# Reshaping a minibinder against a streptococcal phage protein

The target is a conserved phage C-terminal domain-containing protein from Streptococcus, possibly just one domain of it: NTVLELEKVQTNKIDINDTDNNNIKSICQEVITYLNQVTKKNFNKNTASHHKYIKARLKEGYELKDFKHVVNVMAATWMGTDYERYLQPQTLFGNKFDSYLNRSIPKNIRSFASAVDERLGF

The starting design was a 65-residue minibinder: SKEEIKEKLRILGIRGQAALNTVEMLEKKAKEEKSVSKEAKEKLFNIKKELIEIVKEAMELSKML

Folding the sequences together gives this model.
Amino acid sequence: NTVLELEKVQTNKIDINDTDNNNIKSICQEVITYLNQVTKKNFNKNTASHHKYIKARLKEGYELKDFKHVVNVMAATWMGTDYERYLQPQTLFGNKFDSYLNRSIPKNIRSFASAVDERLGF
Amino acid sequence: SKEEIKEKLRILGIRGQAALNTVEMLEKKAKEEKSVSKEAKEKLFNIKKELIEIVKEAMELSKML
Repeated sequence: NTVLELEKVQTNKIDINDTDNNNIKSICQEVITYLNQVTKKNFNKNTASHHKYIKARLKEGYELKDFKHVVNVMAATWMGTDYERYLQPQTLFGNKFDSYLNRSIPKNIRSFASAVDERLGF
Repeated sequence: SKEEIKEKLRILGIRGQAALNTVEMLEKKAKEEKSVSKEAKEKLFNIKKELIEIVKEAMELSKML
């Protein structure tokens, strides 16, 4: 453990930026991949403009689970409606992110009545 | 894995909800369109009821896991 910590300190001076950048990039890619998976869209997971919005929210202290929740709640709300076109990174992860994060998944009485625990259902 | 199955069922539920959103919009349009027969409106309503049950069962299975 002590030897590993010393190696981390020496390596971290060289690799801290690379390791942190790779971790942040990985989170951004996973968020875009999840958005595509849920909505059947095909946003490029490597596009810098898409990552820009996600990085901004990460700097504010939000986590991967928060991005997935926003995708879940807004896809359930907007897919199949005229608002489906707004299911894109700049909208979901932009300046209204916290507002979307605090929304509930739309009630479909039978679909969501059995999801009393919001973490299990959505 | 069990977690993978659970996540895929969650996504299936969201996509089912999307289909329900579409059917609800079609019901509104059908009420406004006089050329849509009563029989067509009844069939659309039955499709909606079947979708609700499918989404319900998918969500229940996800919760069981």

The binder's first helix lay across the target's helical residues Tyr34, Gln37, Val38, Asn72, Ala75 and Ala76, and reached its loops at Lys40 and Met79 to Thr81. Nothing was tested at the bench: all structures and binding effects here were computed.

## Round 1: Val7 and Glu56

The binder received valine in place of Glu7, which rested on the target's Tyr34, and glutamate in place of Lys56, which had no lasting contact. There was reason to expect stronger binding, and this became the current lead.

The binder shifted. Val7 made no persistent contact, while Glu56, on the second helix, formed a salt bridge with the target's Arg110. Reversing that charge plausibly helped, though neither substitution was tried alone.

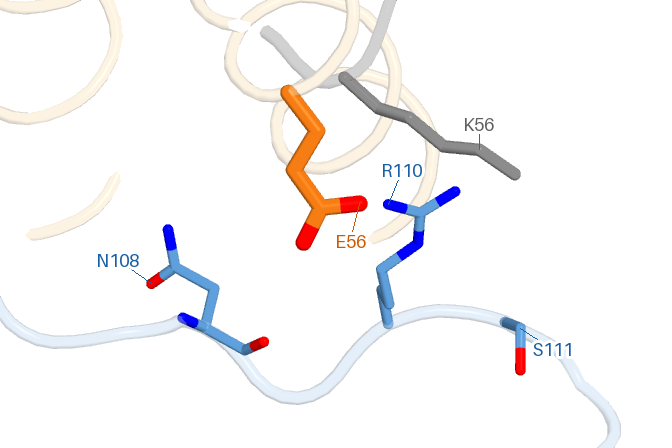
Glutamate in place of Lys56 near the target's Asn108, Arg110 and Ser111, with the old side chain gray, the new one orange and target residues blue. In every panel, a dashed line is a polar contact in that particular model; the discussion ignores those that don't recur across predictions.

## Round 2: Thr10 and Lys22

Threonine went in place of Arg10, which grazed the target's Tyr34 and Asn72, and lysine in place of Thr22, which hydrogen-bonded to the target's Gly80 backbone. Modelled in complex, the variant seemed a stronger binder, and both substitutions were kept.

Thr10 brushed the same residues, and Lys22 leaned on Gly80 without the hydrogen bond. These contacts did not explain the gain.

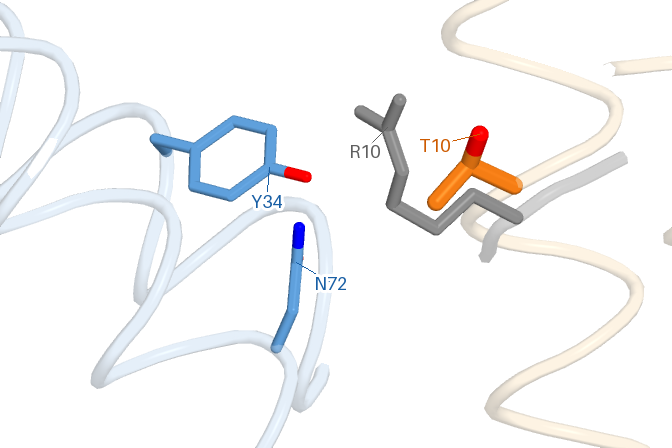
Threonine in place of Arg10, with the target's Tyr34 and Asn72.

## Round 3: Ser18 and Phe25

Next came serine in place of Ala18 and phenylalanine in place of Met25, which touched the target's Met79 and Thr81 respectively. As a variant of the current lead, this was predicted to bind more weakly.

Ser18 kept Met79 and hydrogen-bonded to the target's Gly80 backbone, and the second helix gained contacts, but Phe25 lost Thr81. A rigid ring may have suited that loop less than flexible methionine.

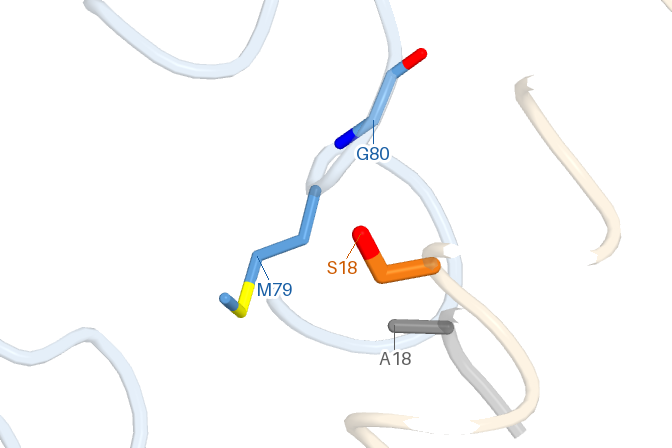
Serine in place of Ala18, with the target's Met79 and Gly80.

## Round 4: His14 and Asn24

Histidine went in place of Ile14, which nestled against the target's Val38, Asn72 and Ala75, and asparagine in place of Glu24, which skimmed the target's Asn108. With both present, the binder's hold was expected to loosen greatly.

No reliable binding arrangement emerged. A polar ring on a largely nonpolar patch was the likelier culprit.

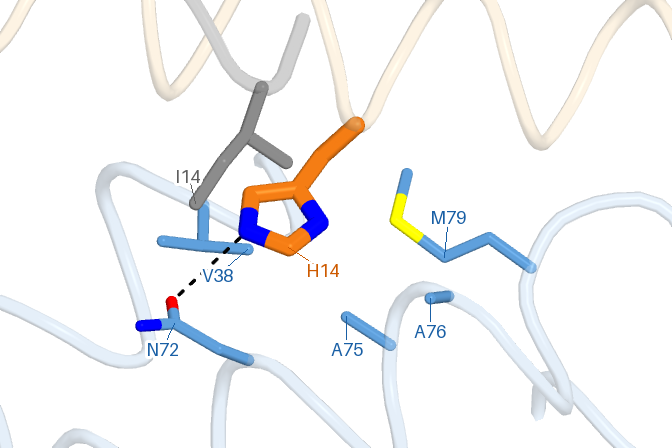
Histidine in place of Ile14, with the target's Val38, Asn72, Ala75 and Ala76.

## Round 5: Ser10 and Asp56

This round put serine in place of Thr10, lightly touching the target's Tyr34 and Asn72, and aspartate in place of Glu56, by then only grazing the target's Asn108. Introducing them decreased predicted affinity.

The binder moved, Ser10 lost its contacts, and Asp56 only brushed the target's Asn108 and Arg110. Shorter side chains may have lacked the reach.

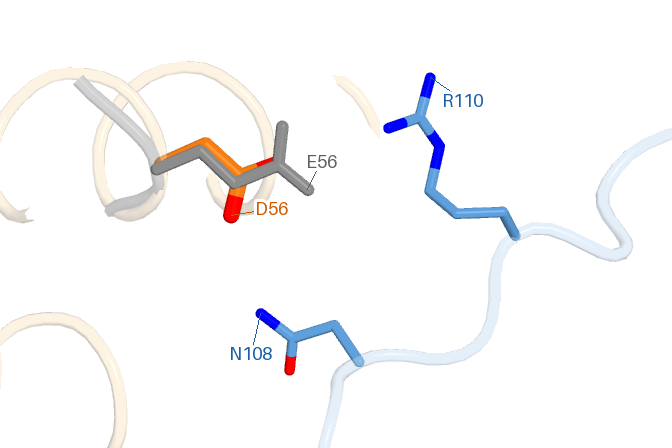
Aspartate in place of Glu56 near the target's Asn108 and Arg110, with the old binder overlaid on the new pose.

## Round 6: Gln15 and Gln18

Glutamine went in place of both Arg15 and Ala18. Arg15 hydrogen-bonded to the target's backbone at Gln37 and Val38 and lay against its Lys40, while Ala18 touched its Met79. There was reason to expect much weaker binding.

The variant could not be placed with confidence. Losing arginine or crowding position 18 could each have been responsible.

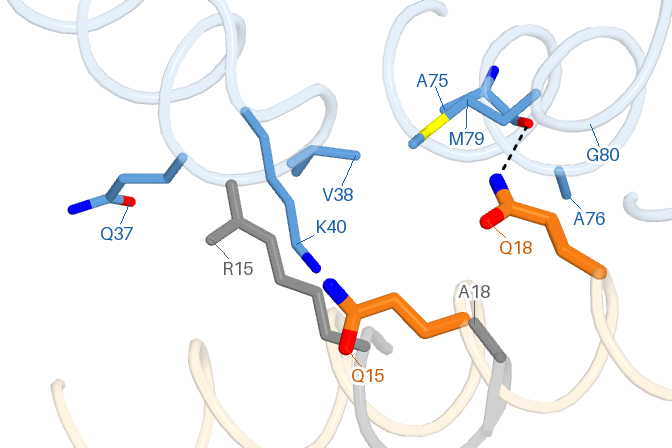
Glutamine in place of Arg15 and Ala18, with the target's Gln37, Val38, Lys40 and Met79.

## Round 7: Leu11 and Phe25

Leucine in place of Ile11, which sat on the target's Gln37 and Val38, accompanied phenylalanine in place of Met25, which met the target's Thr81. The modelled variant appeared to be a weaker binder.

Leu11 kept both neighbours, but the binder shifted and its Arg15 lost the hydrogen bond to Gln37. Phe25 again found no stable partner, making it a shared suspect with round 3.

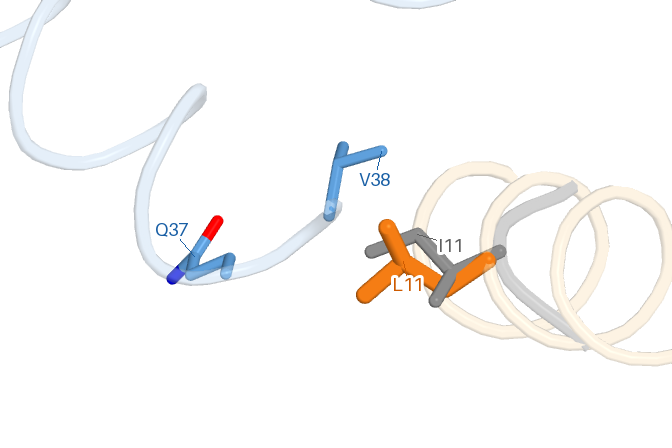
Leucine in place of Ile11 near the target's Gln37 and Val38, with the old binder overlaid on the new pose.

## Round 8: Lys14 and Met15

Lysine went in place of Ile14, on the target's Val38, Asn72 and Ala75, and methionine in place of Arg15, which bonded to the target's backbone. Against the current lead, this was a far weaker binder in the predictions.

No convincing complex formed. Burying a charge at position 14 was probably costly, and methionine's side chain could not replace arginine's hydrogen bonds.

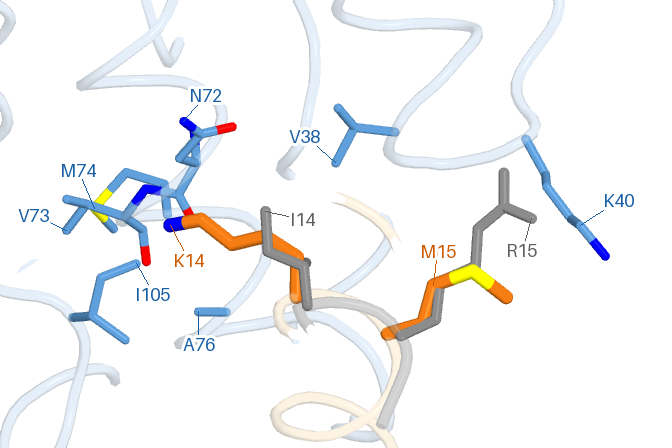
Lysine in place of Ile14 and methionine in place of Arg15, overlaid on the earlier pose near the target's Val38, Lys40 and Asn72.

## Round 9: Ser11 and Ile15

The binder took serine in place of Ile11 and isoleucine in place of Arg15, both of which engaged the target's Gln37 and Val38. Given these substitutions, its grip was predicted to slacken sharply.

Ser11 hydrogen-bonded to the Gln37 backbone, Ile15 touched only the target's Lys40, and the binder's Val7 reached the target's Tyr34. That apparently could not offset the lost packing at 11 and hydrogen bonds at 15.

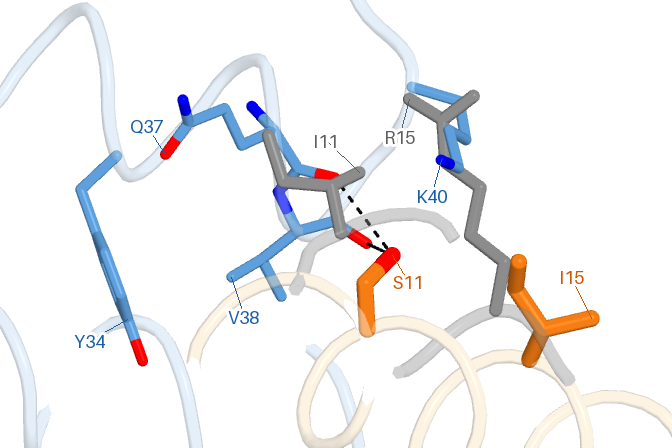
Serine in place of Ile11 and isoleucine in place of Arg15, with the target's Tyr34, Gln37, Val38 and Lys40.

## Round 10: Leu14 and Ala15

Leucine went in place of Ile14, on the target's Val38 patch, and alanine in place of Arg15, which bonded to the backbone nearby. Introducing the pair lowered computed affinity.

In a shifted pose, Leu14 met the target's Val38, Asn72 and Ala76, while Ala15 lost contact. The setback was milder than with histidine or lysine at 14, consistent with a preference for hydrophobic side chains there.

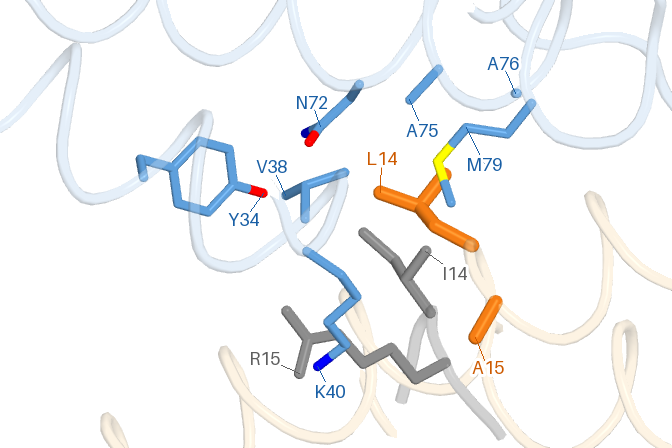
Leucine in place of Ile14 and alanine in place of Arg15, with the target's Val38, Lys40, Asn72 and Ala76.

## Round 11: Tyr18

The sole substitution was tyrosine in place of Ala18, which rested against the target's Met79. There were grounds to expect far weaker binding.

No dependable pose was found. The helix probably lay too close to the target's loop to admit a ring.

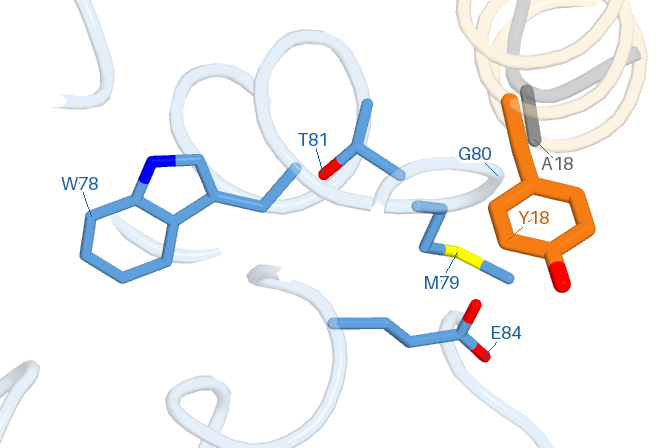
Tyrosine in place of Ala18, overlaid on the earlier pose near the target's Trp78, Met79 and Gly80.

## Round 12: Gln15

Glutamine went in place of Arg15, which bonded to the target's Gln37 and Val38 backbone beside the likewise positive Lys40. In the modelled complex it seemed a stronger binder, and it became the current lead.

Gln15 preserved those hydrogen bonds, presumably while relieving charge repulsion. The binder's Glu56 also gained hydrogen bonds to the target's Asn108, and its Met59 settled on the target's Ile105. In hindsight, Gln18 was the likely problem in round 6.

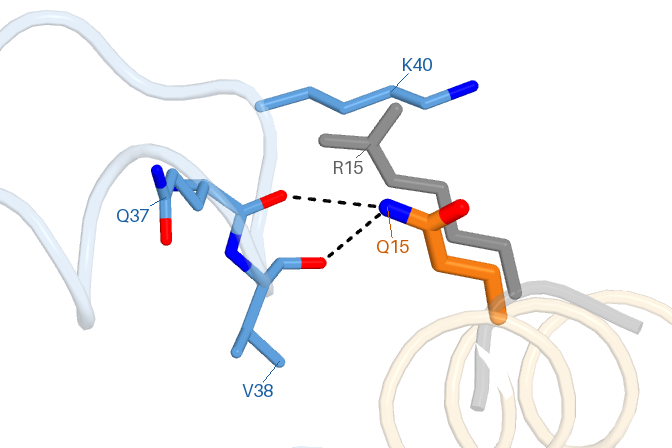
Glutamine in place of Arg15, with the target's Gln37, Val38 and Lys40.

## Round 13: Ile18 and Leu48

Isoleucine in place of Ala18, which touched the target's Met79, came with leucine in place of Lys48, which had no regular partner. As a variant of the current lead, this was predicted to bind far more weakly.

Ile18 still met Met79 and Leu48 remained unengaged. The binder shifted, gaining contacts with the target's Thr81 and Ile109 but losing others with Asn108 and Phe112. Bulk at 18 may have levered it aside.

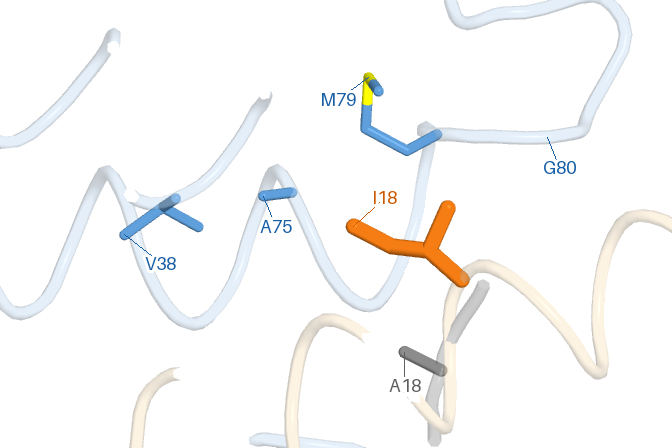
Isoleucine in place of Ala18 near the target's Met79 and Gly80, with the old binder overlaid on the new pose.

## Round 14: Ala13

Alanine went in place of Gly13, which made no consistent contact with the target. With it present, the binder's hold was expected to loosen.

Ala13 made none either, yet the binder's Glu56 lost its hydrogen bonds to the target's Asn108, and Met59 left the target's Ile105. The added methyl may have disturbed how the binder's helices fitted together.

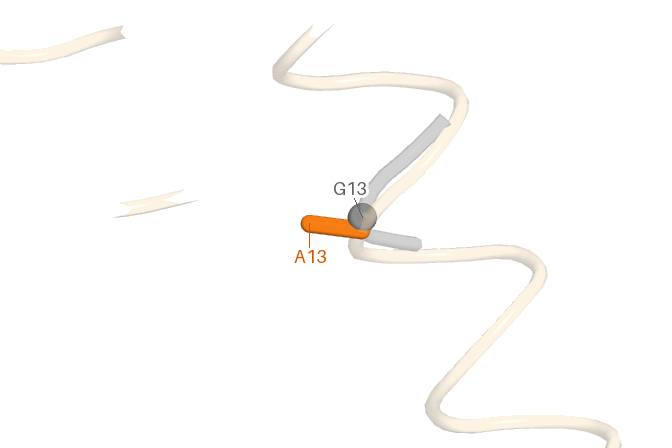
Alanine in place of Gly13, with no target residue near enough to draw.

## Round 15: Glu7 and Leu59

Glutamate went in place of Val7, which grazed the target's Tyr34, and leucine in place of Met59, which lay on the target's Ile105. Introducing them reduced predicted affinity.

Glu7 rested on Tyr34 and formed a salt bridge with the target's Lys68, but Leu59 lost Ile105, and the shifted binder shed contacts with the target's Asn108 and Phe112. Those losses seemingly outweighed the bridge.

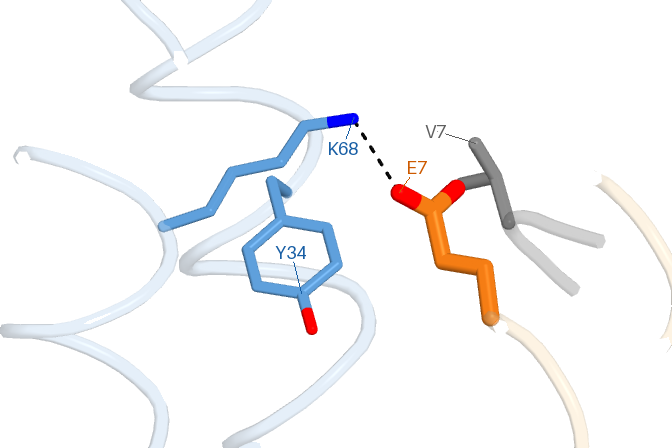
Glutamate in place of Val7, with the target's Tyr34 and Lys68.

## Round 16: Met17 and Leu18

Methionine went in place of Gln17, which touched the target's Ala76 and hydrogen-bonded to its Asn108, and leucine in place of Ala18, beside its Met79. There was reason to expect much weaker binding.

The complex had no trustworthy pose. Crowding at 18 fitted earlier rounds, though removing glutamine's hydrogen-bonding group may have contributed.

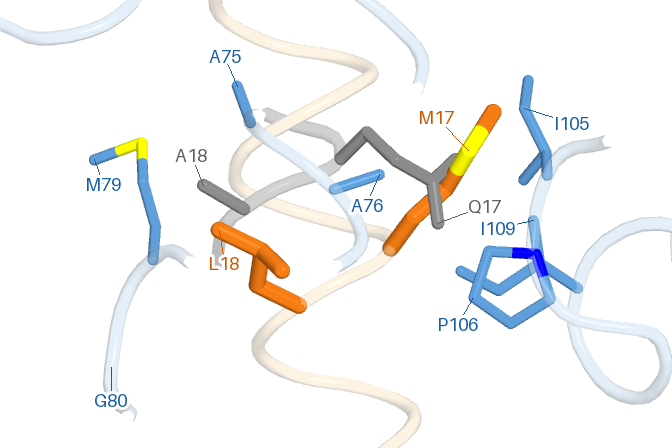
Methionine in place of Gln17 and leucine in place of Ala18, with the target's Ala76, Met79 and Ile105.

## What this target wants

The best design came from round 12: SKEEIKVKLTILGIQGQAALNKVEMLEKKAKEEKSVSKEAKEKLFNIKKELIEIVEEAMELSKML

It carried Val7, Thr10, Gln15, Lys22 and Glu56, and was predicted to bind far better than the start, with a confidently modelled interface.

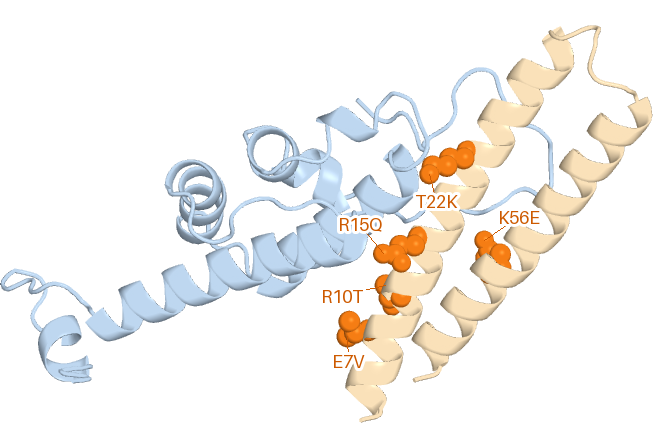
The final complex, with the target pale blue, the binder pale orange and side chains that differ from the start as orange spheres.

On the binder's first helix, the predictions favored isoleucines at 11 and 14, covering the target's Tyr34, Val38 and Ala75 region, and tiny alanine at 18 against the target's Met79. Around them they favored neutral hydrogen bonders: Gln15 to the target's Gln37 and Val38 backbone, Gln17 to its Asn108, and Asn21, never varied, to its Ala76 and Met79 backbone.

On the second helix, the favored design set Glu56 and Ile52 against the target's Asn108, with hydrophobic Met59 on its Ile105 and Phe45 on its Phe112.

The predictions argued against bulk at binder position 18, alanine at 13 and positive charge at 15. With less certainty, since these substitutions came in pairs, they also disfavored polar residues at 11 or 14, nonpolar ones at 15, and phenylalanine at 25.